An arginine, long, flexible and positively charged, juts from a helix at the site considered here, on a bacterial helix-turn-helix protein. What follows is a ranked series of variants of a 91-residue minibinder against that target, with each candidate compared to the incumbent, the best design so far. All structures and binding outcomes are computed predictions, not assay results.

The target: MTPNPVSDLGGYLKEQRQQAQLSLRQLAERSGISNPYLSQIERGLKKPSAEILQSLAKGLRISAEQLYVQAGILDEVGEAEAMIDTRVAIKSDPLLTAKQRKVLLDLYSSFLDE

The starting binder, which has no reliably modelled placement on it: SEAVERVYQLNFQILIEEINGLYELIVELDPKGKEIHEKLISIIRKSIKEEAFDDLEEFIDSIENEKLKKILASTKDDTENDIKYELRYLQ

Predicted complex (target, then binder):
């Protein structure tokens, strides 16, 4: 039996990294994140934000959508419930300028901290 | 060789960073966590020159908390595998 894909994001990332023949250091460098942070993500000790997942997908040269599904941010094709984290939607909206994007993200995050 | 020494040095330094990043978890899981962390860092720094994982593996095996032992063993194993991969790249 396969484990629940949502609960094994770190393992999925490690498998994708190994298939790309990258060491932890090499992926962290390509993704612009620290070595200990990537290590903690792969061990399931930290849940990465959608922004971090986008950076990791770029470093792995895979679609960010695959990582969003594994992280539980996006359901599989055909299920519309928990589609996209609001922050991911804001970051990827082609109708927003960079300034508008930042304002919306900052405001949204402030509501969630409470 | 010098390139081999650099691969070990870089990856052991990364391991130190990873262990430091785990500090809060280590102290949460084990009442001796601060002492365990200090010993881990000391052993890793000594191991850089030795280019070996024997002392670190022995210390991790002595840890009584099974969850902590598993996390640390996995961290060490991943570092050791990254070194092996990078050494093949030098060939």
């Amino acid at each position: 039996m396969t484990p629940n894909p949502v609960s094994d994001l770190g393992g999925y990332l490690k498998e994708q990294r190994q298939q790309a023949q990258l060491s932890l250091r090499q992926l962290a460098e390509r993704s612009g994140i620290s070595n200990p942070y990537l290590s903690q993500i792969e061990r399931g000790l930290k849940k990465p934000s959608a922004e971090i997942l986008q950076s990791l997908a770029k470093g792995l040269r895979i679609s960010a959508e695959q990582l969003y599904v594994q992280a539980g941010i996006l359901d599989e094709v055909g299920e519309a419930e928990a589609m996209i984290d609001t922050r991911v939607a804001i970051k990827s909206d082609p109708l927003l300028t960079a300034k508008q994007r930042k304002v919306l993200l900052d405001l949204y995050s402030s509501f969630l901290d409470e | 060789s010098e390139a081999v020494e650099r691969v070990y040095q870089l990856n052991f330094q990364i391991l130190i960073e990873e262990i430091n990043g785990l500090y809060e978890l280590i102290v949460e899981l084990d009442p001796k966590g601060k002492e365990i962390h200090e010993k881990l860092i000391s052993i890793i720094r000594k191991s850089i020159k030795e280019e070996a994982f024997d002392d670190l593996e022995e210390f991790i095996d002595s840890i009584e908390n099974e969850k902590l032992k598993k996390i640390l063993a996995s961290t060490k194993d991943d570092t050791e595998n990254d070194i092996k991969y990078e050494l093949r790249y030098l060939q």

### E86W

Is the E86W variant worth pursuing? No, it is predicted to bind worse. A bulky aromatic ring replaces a negative charge on binder helix 4, but neither design docks convincingly, so contacts cannot explain the drop.

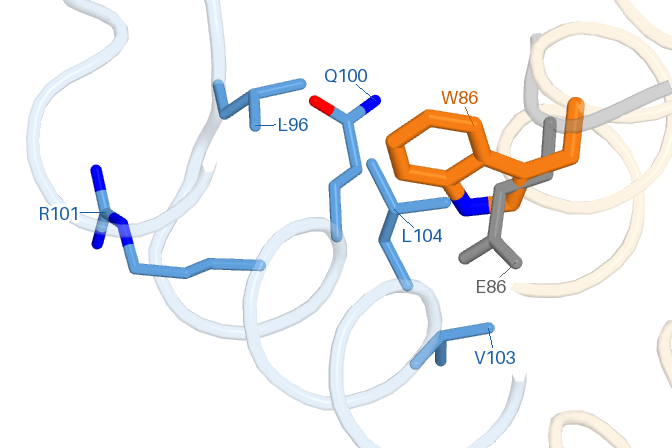
E86W near target L96, Q100, R101, V103 and L104, with the old binder laid onto the new pose (old side chain gray, new orange, target residues blue). These views use one predicted model apiece and draw its polar contacts as dashes; the text counts only contacts that most of the models share.

### D78A

What's the call on D78A: keep, cut or indifferent? Cut; predicted binding worsens. Alanine removes the carboxylate from this helix 4 position, and the binder's placement stays too uncertain to interpret.

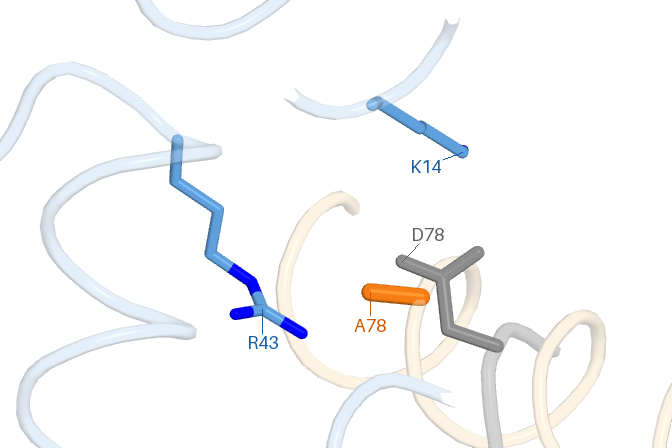
D78A beside target K14 and R43.

### D78E

How should D78E compare with the incumbent? Binding is expected to be impaired. Glutamate keeps the charge and adds a carbon, hinting that reach matters, though there is no dependable structure to confirm it.

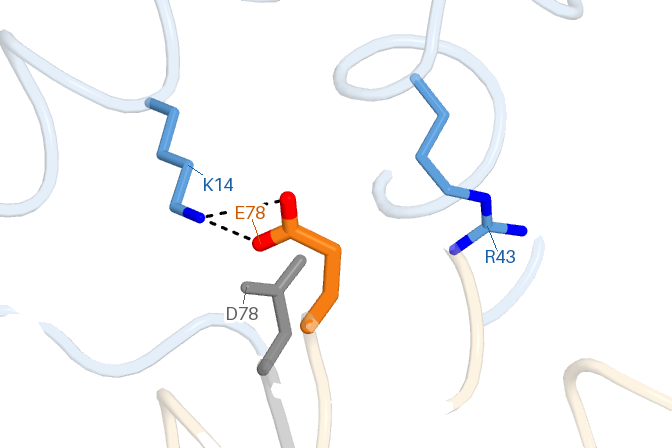
D78E with target K14 and R43.

### D78L

D78L: keep or toss? Toss; modelled binding worsens. Leucine branches like aspartate but is hydrophobic. Again, the complex is too uncertain to supply a reason.

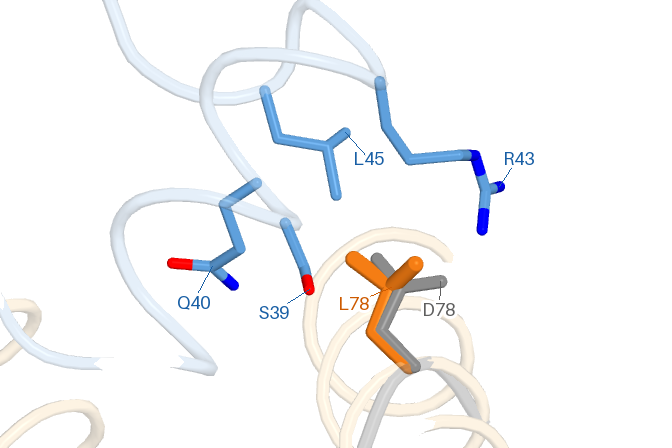
D78L near target S39, Q40, R43 and L45, with the old binder laid onto the new pose.

### E17N

Is E17N worth pursuing? No, it is expected to bind worse. The mutation shortens and neutralizes a side chain on binder helix 1, with no trustworthy contacts before or after.

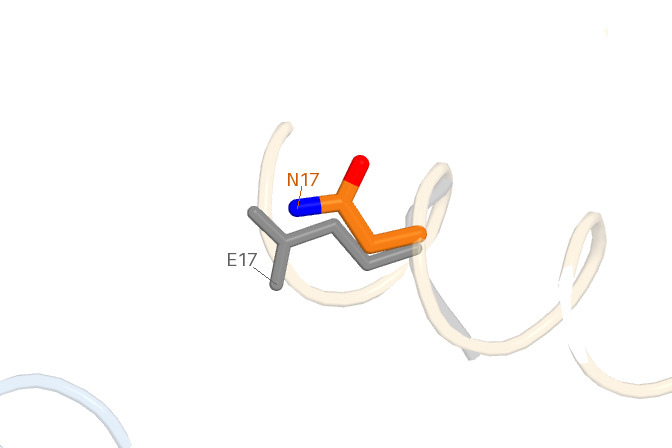
E17N, with the old binder laid onto the new pose and no target residue close enough to draw.

### L22I

Keep, cut or indifferent on L22I? Indifferent; predicted binding is about flat. Swapping hydrophobic isomers on helix 1 leaves the docking unresolved, and the starting design remains the incumbent.

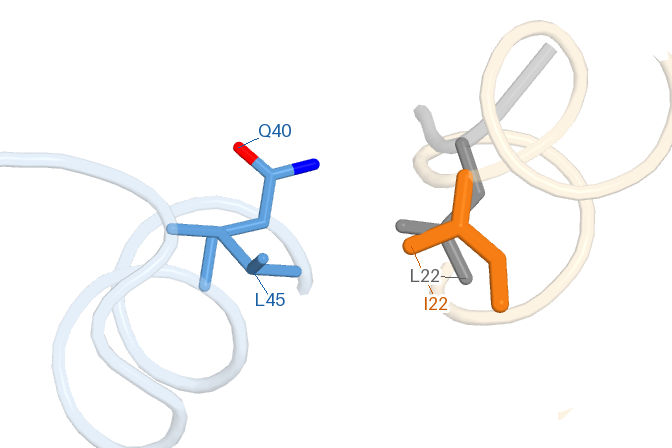
L22I beside target Q40 and L45.

### Y89Q

What is the outlook for Y89Q? Predicted binding improves, and this candidate becomes the incumbent. The binder now settles into a credible position, where Q89, at the end of helix 4, hydrogen bonds to target Q26 and the backbone of target Q21. A flexible amide that both donates and accepts hydrogen bonds plausibly suits this polar patch better than a tyrosine ring.

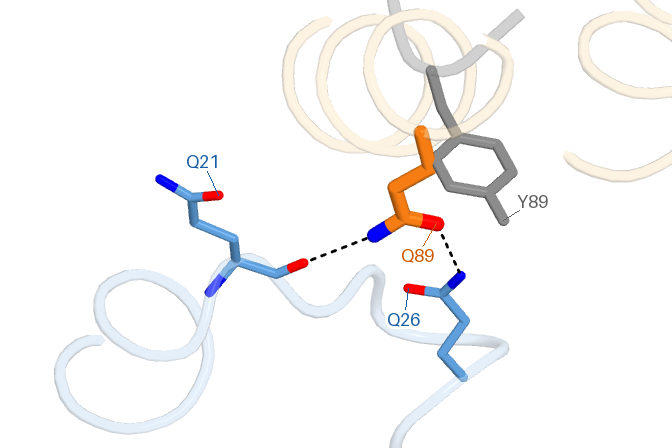
Y89Q with target Q21 and Q26.

### D78N

D78N: keep or toss? Toss; computed binding is far worse. In the incumbent, binder D78 forms salt bridges with target K14 and R43. With asparagine, the whole placement becomes uncertain. Since the side chains are nearly the same shape, losing the negative charge is the likely cause.

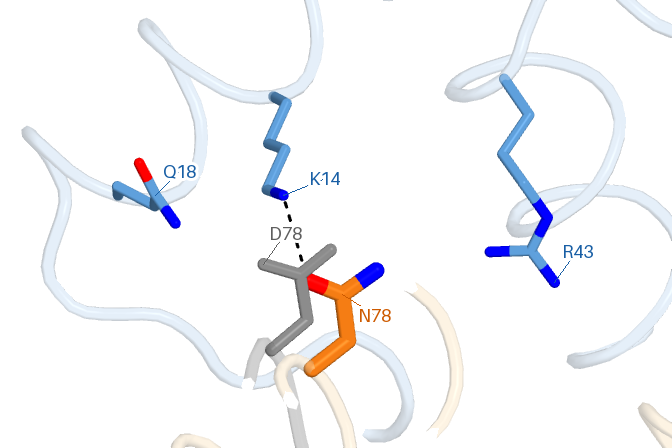
D78N near target K14, Q18 and R43.

### I14V

Is I14V worth pursuing? Yes, it is predicted to bind far better, and it joins Y89Q in the incumbent. On helix 1, valine rests against target R25 and N35 just as isoleucine does.

The contact changes lie elsewhere: binder L22 now meets target R43, binder Y85 meets target L22, and binder D78 loses its salt bridge to target R43. Trimming a single carbon may let the helices seat more comfortably.

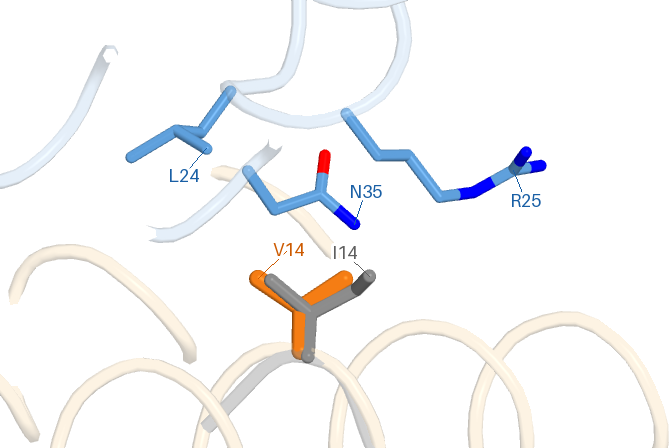
I14V among target L24, R25 and N35.

### E18L

What's the call on E18L? Indifferent; modelled binding is about level, so E18 stays. This helix 1 glutamate touches and hydrogen bonds to target S39 and pairs with target R43. Leucine instead lies against target N35, P36 and S39. Binder S74 gains a hydrogen bond to target R43, while binder L22 and T75 lose their packing there. The gains and losses seem to cancel.

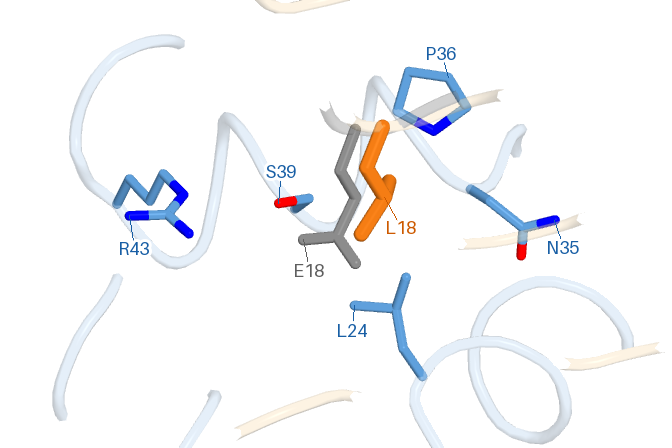
E18L with target L24, N35, P36, S39 and R43.

### T75E

How should T75E fare against the incumbent? Binding is predicted to suffer. On helix 4, T75 both hydrogen bonds to and leans on target R43. Glutamate trades that for a salt bridge, and the backbone of binder G21 loses its hydrogen bond to target Q40. The new charge pair apparently fails to repay those losses.

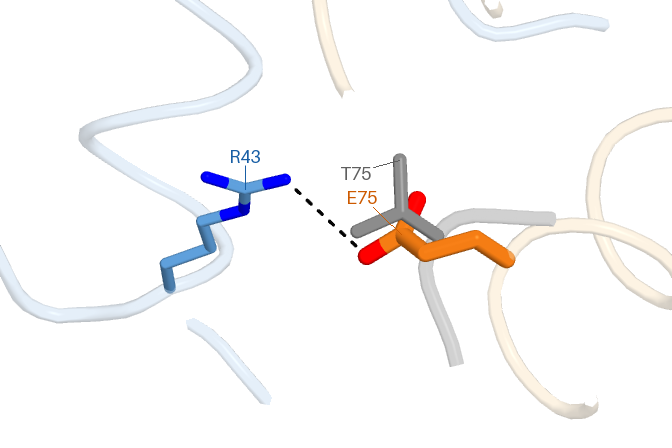
T75E beside target R43.

### E18M

E18M: keep or toss? Toss; expected binding worsens. Methionine still touches target S39 but gives up the hydrogen bond there and the salt bridge to target R43, which also loses contact with binder L22. Unlike leucine, it picks up no packing against target N35 or P36, which may explain why it fails to break even.

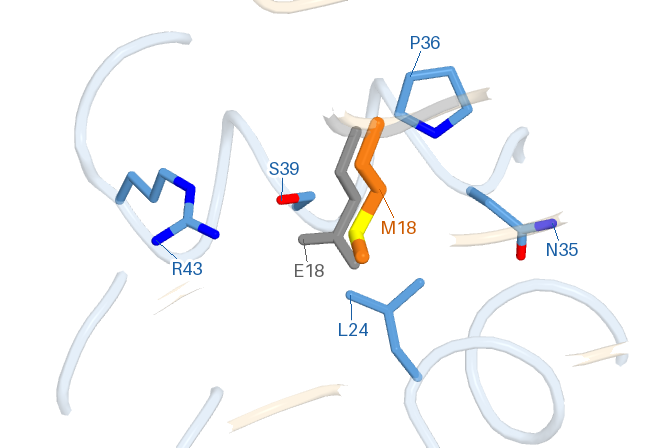
E18M with target L24, N35, P36, S39 and R43.

### E86T

Is E86T worth pursuing? No, it is predicted to bind far worse. Binder E86 hydrogen bonds to target S23, nestles against target S23 and Q26, and forms a salt bridge with target R25. Threonine, short and neutral, probably cannot sustain that network, and the candidate no longer docks reliably.

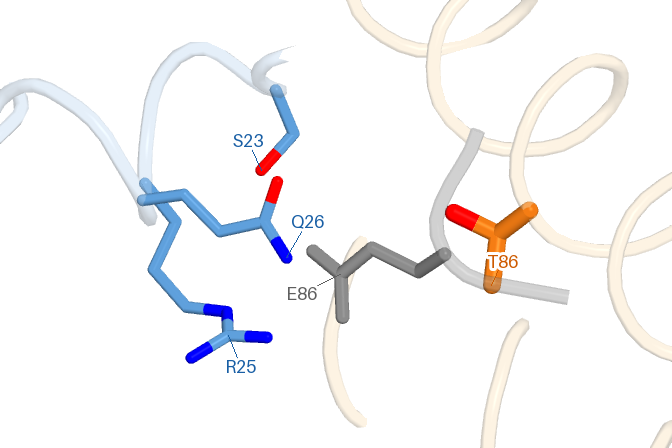
E86T near target S23, R25 and Q26.

### T75L

Keep, cut or indifferent on T75L? Keep; predicted binding improves, and the incumbent takes on the mutation. Leucine drops threonine's hydrogen bond but still presses against target R43, whose hydrocarbon stem may welcome a larger nonpolar neighbor.

That arginine also changes partners on the binder. It gains a hydrogen bond with S74 and regains its salt bridge with D78, while losing the E18 salt bridge and L22 packing. The benefit may come partly from this rearrangement.

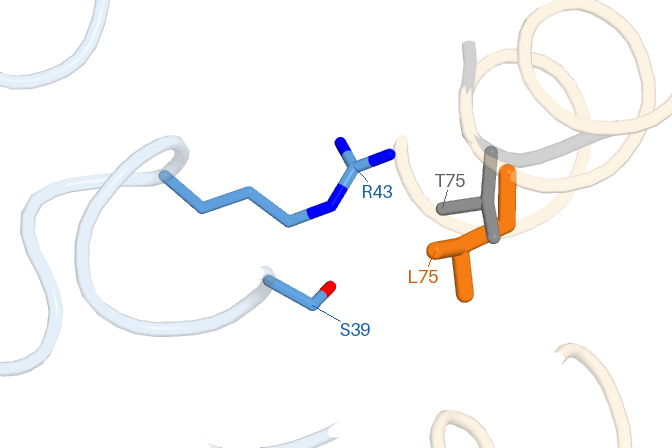
T75L beside target S39 and R43.

### E86R

What should we expect from E86R? Computed binding falls far below the incumbent's. The glutamate's contacts with target S23, R25 and Q26 give way to an uncertain complex. Repulsion from target R25 is plausible, but neutral threonine also fares badly, so the missing carboxylate is the simpler shared explanation.

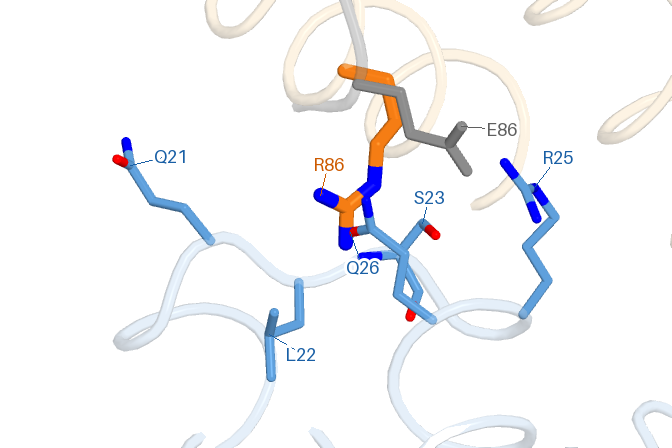
E86R near target Q21, L22, S23, R25 and Q26, with the variant laid onto the earlier design's pose.

### G21A

G21A: keep or toss? Either; predicted binding is essentially unaffected, and glycine stays. On helix 1, the G21 backbone hydrogen bonds to target Q40, whereas alanine sits against target P36. It looks like an even exchange.

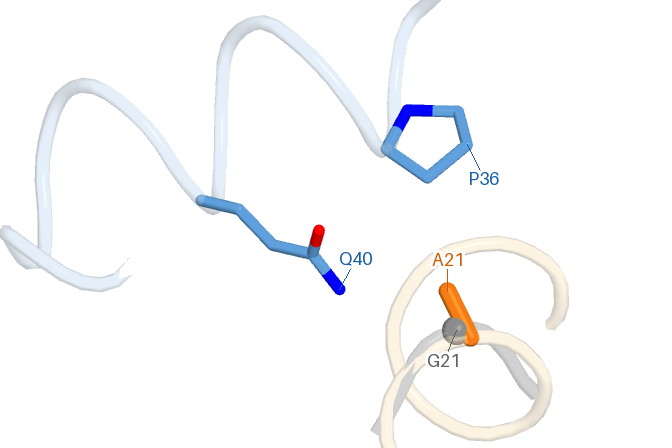
G21A with target P36 and Q40.

### S74W

Is S74W worth pursuing? No, it is expected to bind far worse. The small helix 4 serine hydrogen bonds to target R43, while tryptophan only grazes it. Losing that bond, and perhaps forcing a large ring into its place, could account for the drop.

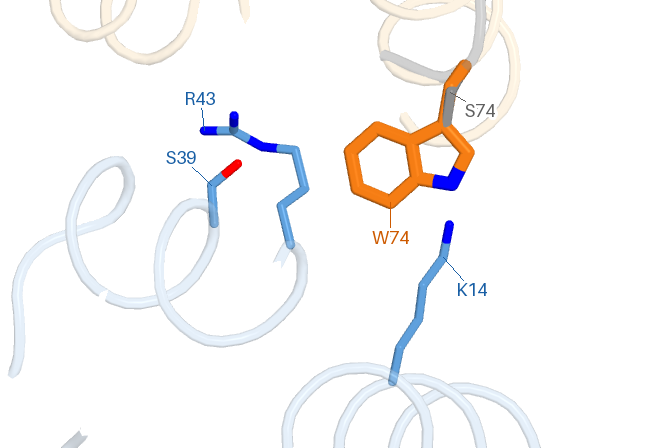
S74W near target K14, S39 and R43.

### What the predictions favor

The best design overall carries I14V, T75L and Y89Q. It is predicted to bind far better than the start, with a confidently modelled interface.

Its sequence: SEAVERVYQLNFQVLIEEINGLYELIVELDPKGKEIHEKLISIIRKSIKEEAFDDLEEFIDSIENEKLKKILASLKDDTENDIKYELRQLQ

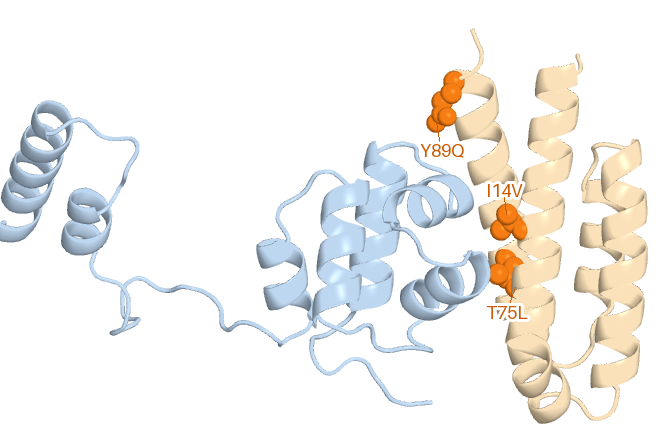
The final complex, with the target pale blue, the binder pale orange and the side chains changed by I14V, T75L and Y89Q as orange spheres.

On binder helix 4, the predictions favor acids facing the target's positive charges: D78 with target K14 and R43, D82 with target R17, and E86 with target R25. Around target R43, they prefer a small hydrogen bonding S74 and a hydrophobic L75. Farther along, binder Y85 lies across target Q18, Q21 and L22, and position 89 does better with an amide than a tyrosine.

On helix 1, binder L10 and a compact V14 cover target R25, while E17, E18 and the G21 backbone hydrogen bond to target N35, S39 and Q40, respectively. Leucine at binder position 18 and alanine at 21 are tolerated. The roles of binder L10, D82 and Y85 rest on modelled contacts alone, since no candidate changes them.

The predictions argue against replacing binder D78 or E86, putting tryptophan at 74 or methionine at 18, and adding an acid at 75 simply because an arginine is nearby.